# Designing a minibinder against a Croceibacterium TetR family regulator

How does a binder grip a surface with so little to hold? This site on a TetR family transcriptional regulator from Croceibacterium is mostly helical, with glycines, alanines and serines set among larger hydrophobic residues and bordered by lysines and arginines. The starting binder laid two helices across it.

Target sequence: MPAFAVMRGGMKLDRYTIVREAVAVMCEEGLAEVSLRKIARRFNATAPALTRHVGDKGHLLALMSHHLFMGALDEIPPGLKGRDWLHAFGLILWRMQRSTRDVLALIGARPSVSNLDQEMQAKFLGLLDEAGIGDERGLKAQRSIQALVIGWNSFATSRSGPVRTTGLADIDETFEAGLDALIKGFGY

Starting binder, 66 residues: MSEEERIFLNSFLQAYQFFKEAADDIEELLKESGGKNDEYLRLALQILKQMIERFEYELEEFFKEQ

Here is the predicted structure of the unmutated complex.
């Protein structure tokens, strides 16, 4: 059988499938390899065809960041309150950023997109309220957790290498200890 | 400065700002605390301060290469 005959199976060409494929390219090959042209080839489509669904590259990057954050929030088990919610939130964000190549670079490269930012904020604040931690103390607690996640992942991917990151020898254990300390420190 | 270097700097500066704000929040809580949770707050603050010092070192190294 000739090797040339296989069309890639048709993935449905819509915003959601394009964004998922863009995240897959980032995970497999790095953020630098994410382009409308490269992703269009995976759909057997043209770059202009993708642009109708996701806009320019900047808008695509914003959609990718939105997709990852909203997906992480969706993993939090329903009904969790206080301490349990904060613990799940921290672990889920940690695992997502540890397993997804170049997430910090994506955050730095994406433009702000008002409707996407508003949607993320509305969902997030709603979840905090449902967990009983939408007050000032809870907002500070989750901010400290996000700082811990971003910081530890930044050290794990440091341009200077792991040997320069004092106190990070067991990065997963160190993260979990810091998360526990933050939650207990905030009184949860 | 290359696009890659600009993205690196921007993401590092965003993380650095998060650390500073989180550390400020914990320092404020320590002023309000009656001592019960101070052990855990001080541990968390120590961890954040180590991250801040590390980020300042990485930023200094980045600018040495410019």
């Amino acid at each position: 059988m000739p090797a040339f005959a296989v069309m890639r199976g048709g993935m449905k060409l819509d915003r959601y499938t394009i964004v998922r494929e863009a995240v897959a390219v980032m995970c497999e090959e790095g953020l630098a390899e994410v382009s409308l042209r490269k992703i269009a080839r995976r759909f057997n489509a043209t770059a202009p065809a993708l642009t109708r669904h996701v806009g320019d590259k900047g808008h695509l990057l914003a959609l990718m960041s939105h997709h990852l954050f909203m997906g992480a929030l969706d993993e939090i088990p329903p009904g969790l309150k206080g301490r349990d919610w904060l613990h799940a939130f921290g672990l889920i964000l940690w695992r997502m950023q540890r397993s997804t190549r170049d997430v910090l670079a994506l955050i730095g490269a994406r433009p702000s997109v008002s409707n996407l930012d508003q949607e993320m904020q509305a969902k997030f604040l709603g979840l905090l309220d449902e967990a009983g931690i939408g007050d000032e103390r809870g907002l500070k607690a989750q901010r400290s957790i996000q700082a811990l996640v971003i910081g530890w992942n930044s050290f794990a991917t440091s341009r200077s290498g792991p040997v320069r990151t004092t106190g990070l020898a067991d990065i997963d254990e160190t993260f979990e200890a810091g998360l526990d300390a933050l939650i207990k420190g905030f009184g949860y | 400065m290359s696009e890659e270097e600009r993205i690196f700097l921007n993401s590092f500066l965003q993380a650095y700002q998060f650390f500073k704000e989180a550390a400020d929040d914990i320092e404020e809580l320590l002023k309000e605390s009656g001592g019960k949770n101070d052990e855990y707050l001080r541990l968390a603050l120590q961890i954040l301060k180590q991250m801040i010092e590390r980020f300042e070192y990485e930023l200094e190294e980045f600018f040495k290469e410019q």

All structures and outcomes here were computed, not measured in an assay. Each candidate was made from, and compared with, the best design so far, called the incumbent. Edits always refer to the binder.

## 1. L29V/Y40D/R54F

Binder L29 rested on target F186, Y40 on target K184, and R54 on target F155 and T165. The candidate was a poorer predicted binder and was dropped. It had no reliable modelled pose, so contacts could not identify the responsible edit.

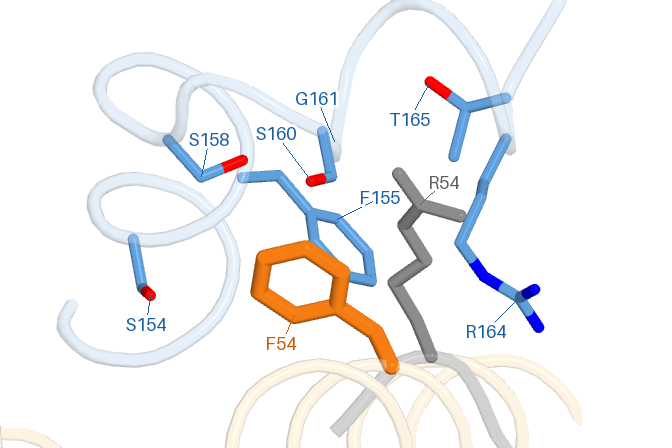
R54F near target F155 and T165, with the old side chain gray, the new one orange and target residues blue. Dashes in these pictures mark polar contacts in a single prediction; only those that persist from model to model count as bonds in the text.

## 2. A22R/I26L

On the first helix, A22 lay against target S144 and I26 against target F186. Predicted binding was reduced, and the starting design stayed. Again the binder could not be placed with confidence. Arginine may have been too large for the alanine's space, though I26L could also have contributed.

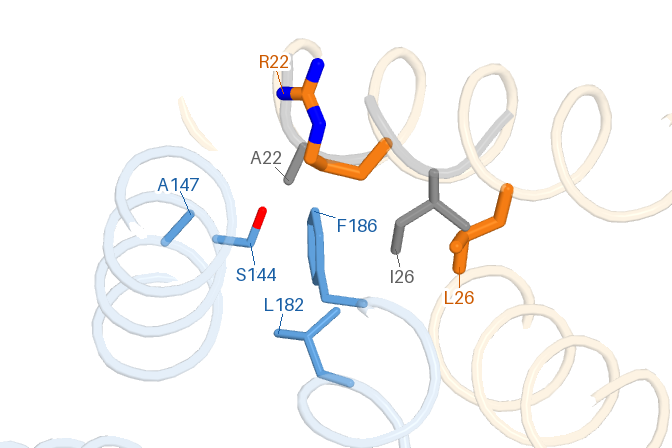
A22R and I26L with target S144, A147, L182 and F186.

## 3. L48F

L48, on the second helix, had no consistent contact with the target. Replacing it gave a far better predicted binder, which became the incumbent. F48 reached target S144, A147, L148 and L182. The ring probably filled a hollow that leucine had left open, outweighing a few contacts lost elsewhere.

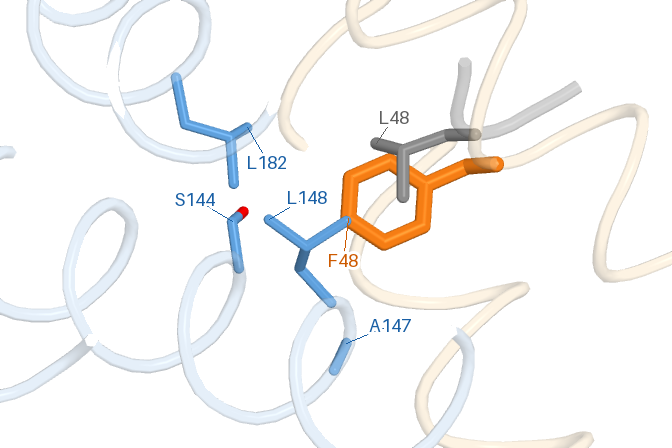
L48F with target S144, A147, L148 and L182.

## 4. N10L/A44I

N10 only grazed target G108, while A44 touched target L182. The pair was predicted to be beneficial and was kept. L10 lay across target G108 and A109, and I44 covered target A181 as well as L182. Both added nonpolar surface against small residues, a plausible source of the gain, but neither was tested alone.

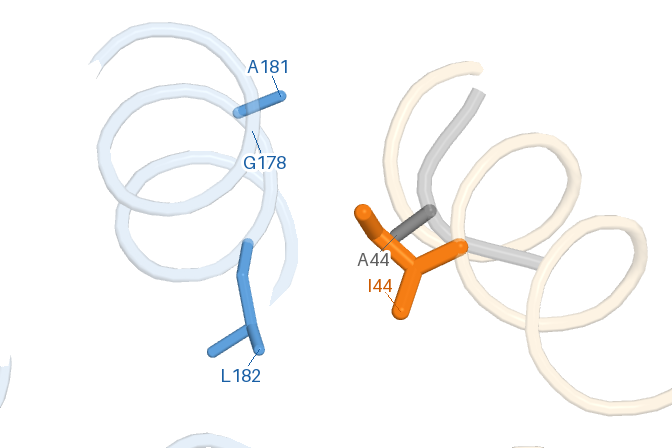
A44I with target G178, A181 and L182.

## 5. M51L

M51 sat against target G151 and F155. Predicted binding was improved, and leucine was carried forward. It touched the same two residues, so the contacts did not explain the gain. Leucine has fewer rotatable bonds and may have cost less to hold in place.

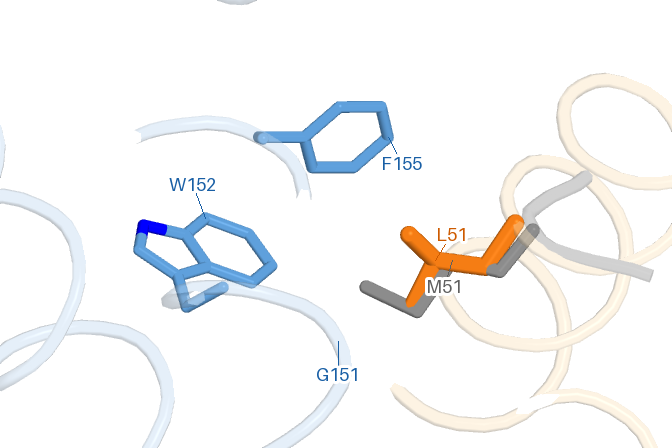
M51L with target G151, W152 and F155.

## 6. I7L/Q14N/F18Q/F19L

Along the first helix, I7 touched target L31 and A105, and Q14 touched target L104, I107 and G108. F18 and F19 shared target A147 and I150, with F19 also on G151. This candidate was a better predicted binder and took over as incumbent.

L7 now met target L31 and A32, N14 made only glancing contact, Q18 retained the old partners, and L19 kept target A147 and G151. Binder F12 and A15 gained contacts with target F155 and I150, respectively. Smaller side chains may have let the helix settle, although no single edit could be credited.

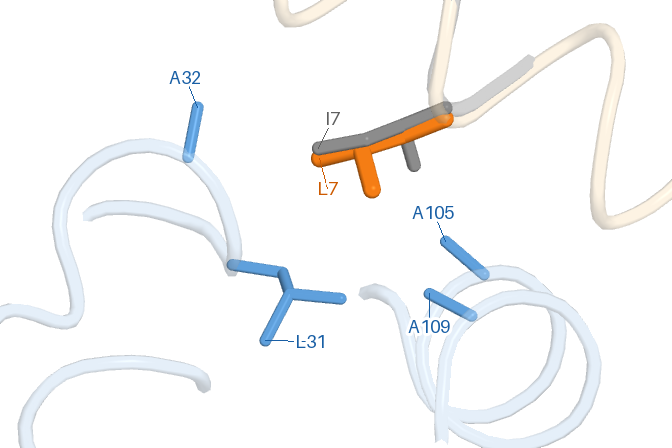
I7L with target L31, A32, A105 and A109.

## 7. N14S/F48Y

N14 brushed target I107, G108 and I150, while F48 was seated on target S144, A147 and L148. The edits were predicted to be deleterious and were discarded. S14 remained marginal. Y48 hydrogen-bonded to target S144, including its backbone, but lost A147. Those bonds may not have repaid the cost of burying a hydroxyl, though N14S could share the blame.

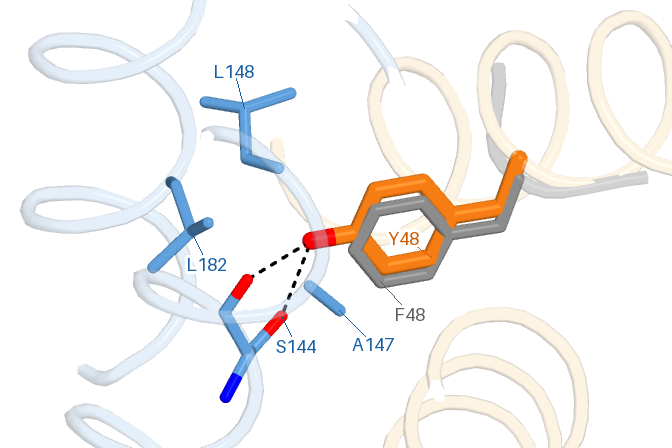
F48Y with target S144, A147, L148 and L182.

## 8. K49R/Q50G/R54A

K49 and Q50 had no lasting target contacts, whereas R54 leaned on target F155 and hydrogen-bonded to the backbone of G161. Predicted binding was essentially unchanged, so the incumbent stood. Positions 49 and 50 stayed off the interface, and A54 still touched target F155. Arginine's hydrogen bond seemed dispensable, perhaps offset by a new salt bridge from binder E65 to target R159.

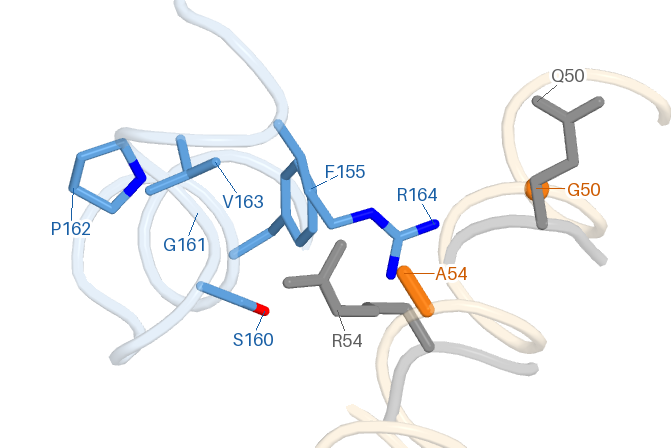
R54A and Q50G with target F155, S160, G161 and R164.

## 9. L7W

L7 lay on target L31 and A32. Tryptophan was predicted to be neutral and was not adopted. It added target A109, but binder L10 lost that same contact, suggesting that the ring mostly redistributed existing packing.

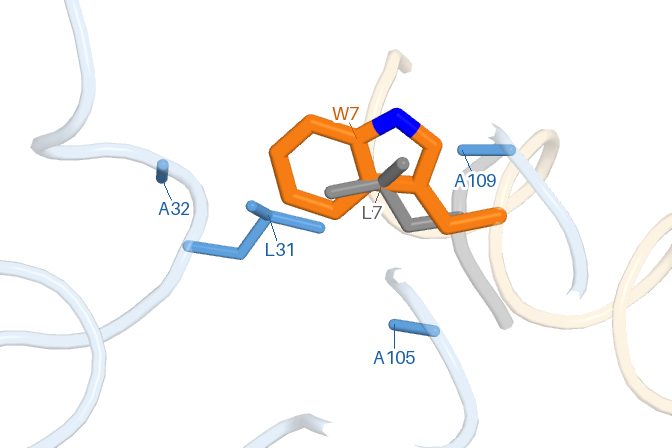
L7W with target L31, A32, A105 and A109.

## 10. F55E

F55 covered target G151, S154 and F155. Predicted binding stayed about level, and the incumbent remained. E55 traded that packing for a hydrogen bond to target S154. Either the bond compensated or the ring had contributed little.

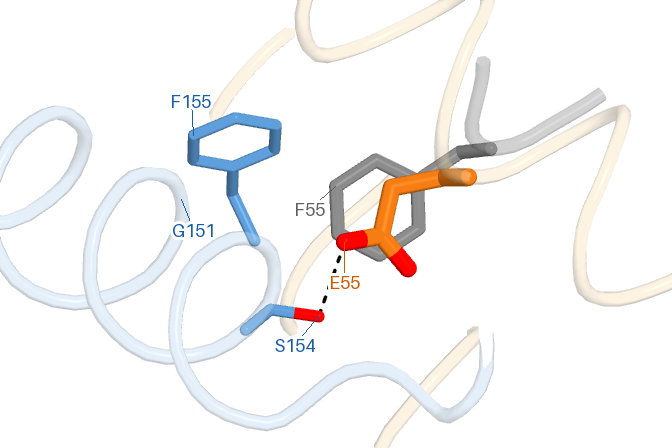
F55E with target G151, S154 and F155.

## 11. E32Q/F55G

E32 had no regular partner on the target, and F55 again started on target G151, S154 and F155. The pair was predicted to be neutral and was set aside. Q32 stayed clear and G55 scarcely reached the target, but binder A15 and L19 picked up target F155. Together with F55E, this suggested that the ring at 55 was dispensable.

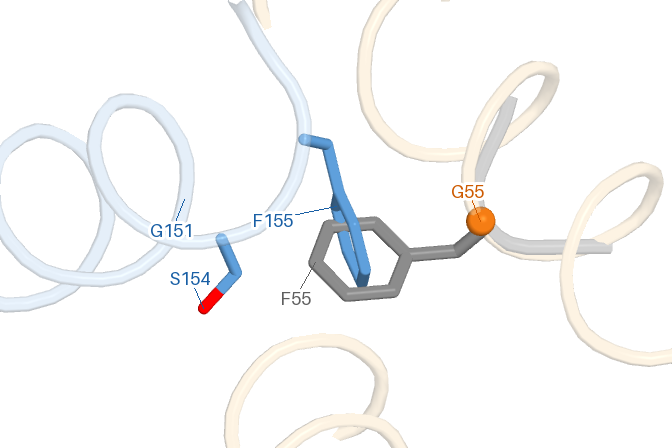
F55G with target G151, S154 and F155.

## 12. L19I/L29F/I44V/R54H

L19 touched target A147 and G151, L29 target F186, and I44 target G178, A181 and L182. R54 held target F155 and G161. Predicted binding was effectively unchanged, leaving the incumbent in place.

I19 kept the same partners, F29 added target R137, and V44 lost target G178. H54 stayed on target F155 and hydrogen-bonded to S158. These positions appeared tolerant, although gains and losses could have cancelled.

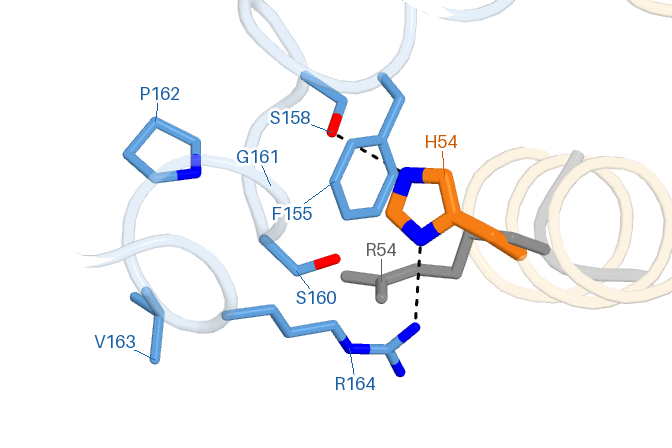
R54H with target F155, S158, G161 and R164.

## 13. E4N/A22L

E4 made no stable target contact, while A22 lay against target S144. The result was a far poorer predicted binder, with no dependable pose, and it was rejected. Both candidates that enlarged position 22 had lost their pose, which pointed to crowding near target S144. Each carried a second edit, however, so this remained an inference.

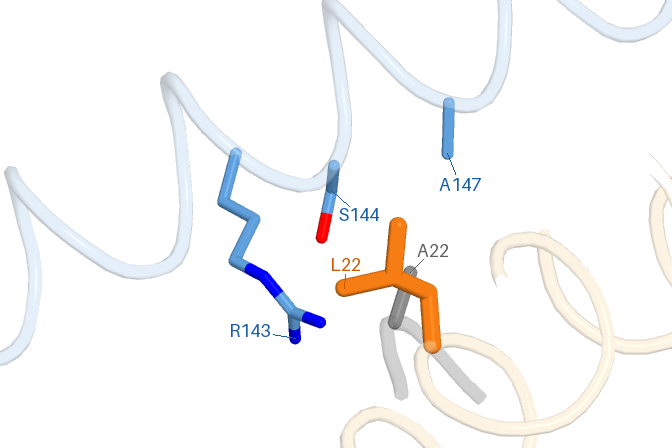
A22L with target R143, S144 and A147.

## 14. F8Y/F12L/R54F

In the incumbent, F8 had no persistent contact, F12 touched target F155, and R54 met target F155 and G161. Predicted binding was improved, and all three edits were kept.

Y8 packed against target loop residues S158 and R159 and hydrogen-bonded to the R159 backbone, while L12 left the interface. F54 spread over target F155, S158, S160, G161 and R164. Broader coverage of this region probably helped, though the rings' contributions were not separated. R54F had also appeared in candidate 1, so its effect may have been masked there or depended on later edits.

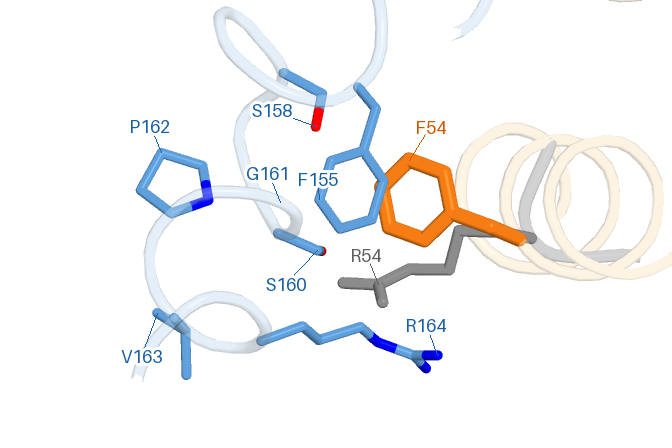
R54F with target F155, S158, S160, G161 and R164.

## 15. L29V/Y40N/Q50G

L29 touched target F186, Y40 lay over target A181, K184 and G185, and Q50 had no steady partner. The set was predicted to be neutral and was not retained. V29 kept its contact, N40 held only target A181, and G50 stayed uninvolved. With L29V tolerated here, Y40D became the likeliest suspect in candidate 1, although the backgrounds differed.

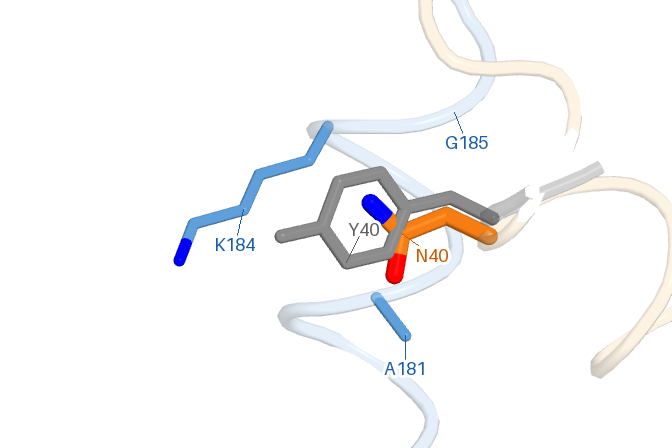
Y40N with target A181, K184 and G185.

## What the predictions favor

Candidate 14 was the best overall, a far better predicted binder than the start, with a confidently modelled interface.

Final binder: MSEEERLYLLSLLNAYQQLKEAADDIEELLKESGGKNDEYLRLILQIFKQLIEFFEYELEEFFKEQ

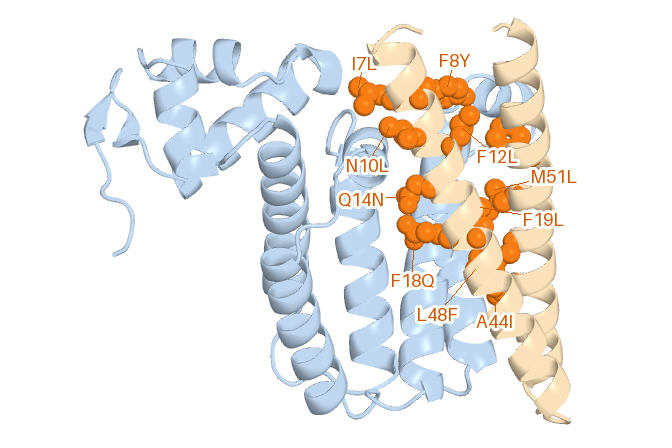
The final complex, with the target pale blue, the binder pale orange and side chains that differ from the start as orange spheres.

The predictions favor a nonpolar core on the binder's second helix: phenylalanine at 48 against target S144, A147 and L148, and leucine at 51 against target G151 and F155. These had the clearest support, each from a single edit.

Grouped edits also favored aliphatic residues at binder 10, 19 and 44, over target G108/A109, A147/G151 and A181/L182 respectively, and aromatics at 8 and 54 around the target's S158–R159 loop. Binder I26 and L29 on target F186, and salt bridges from binder D25 and E28 to target R143 and K140, were present at both start and finish, though their necessity was not established.

Binder position 55 was permissive, and extra bulk at 7 brought no predicted gain. The features to avoid, each seen only alongside other edits, are a large side chain at 22, a hydroxyl on the ring at 48 and possibly aspartate at 40.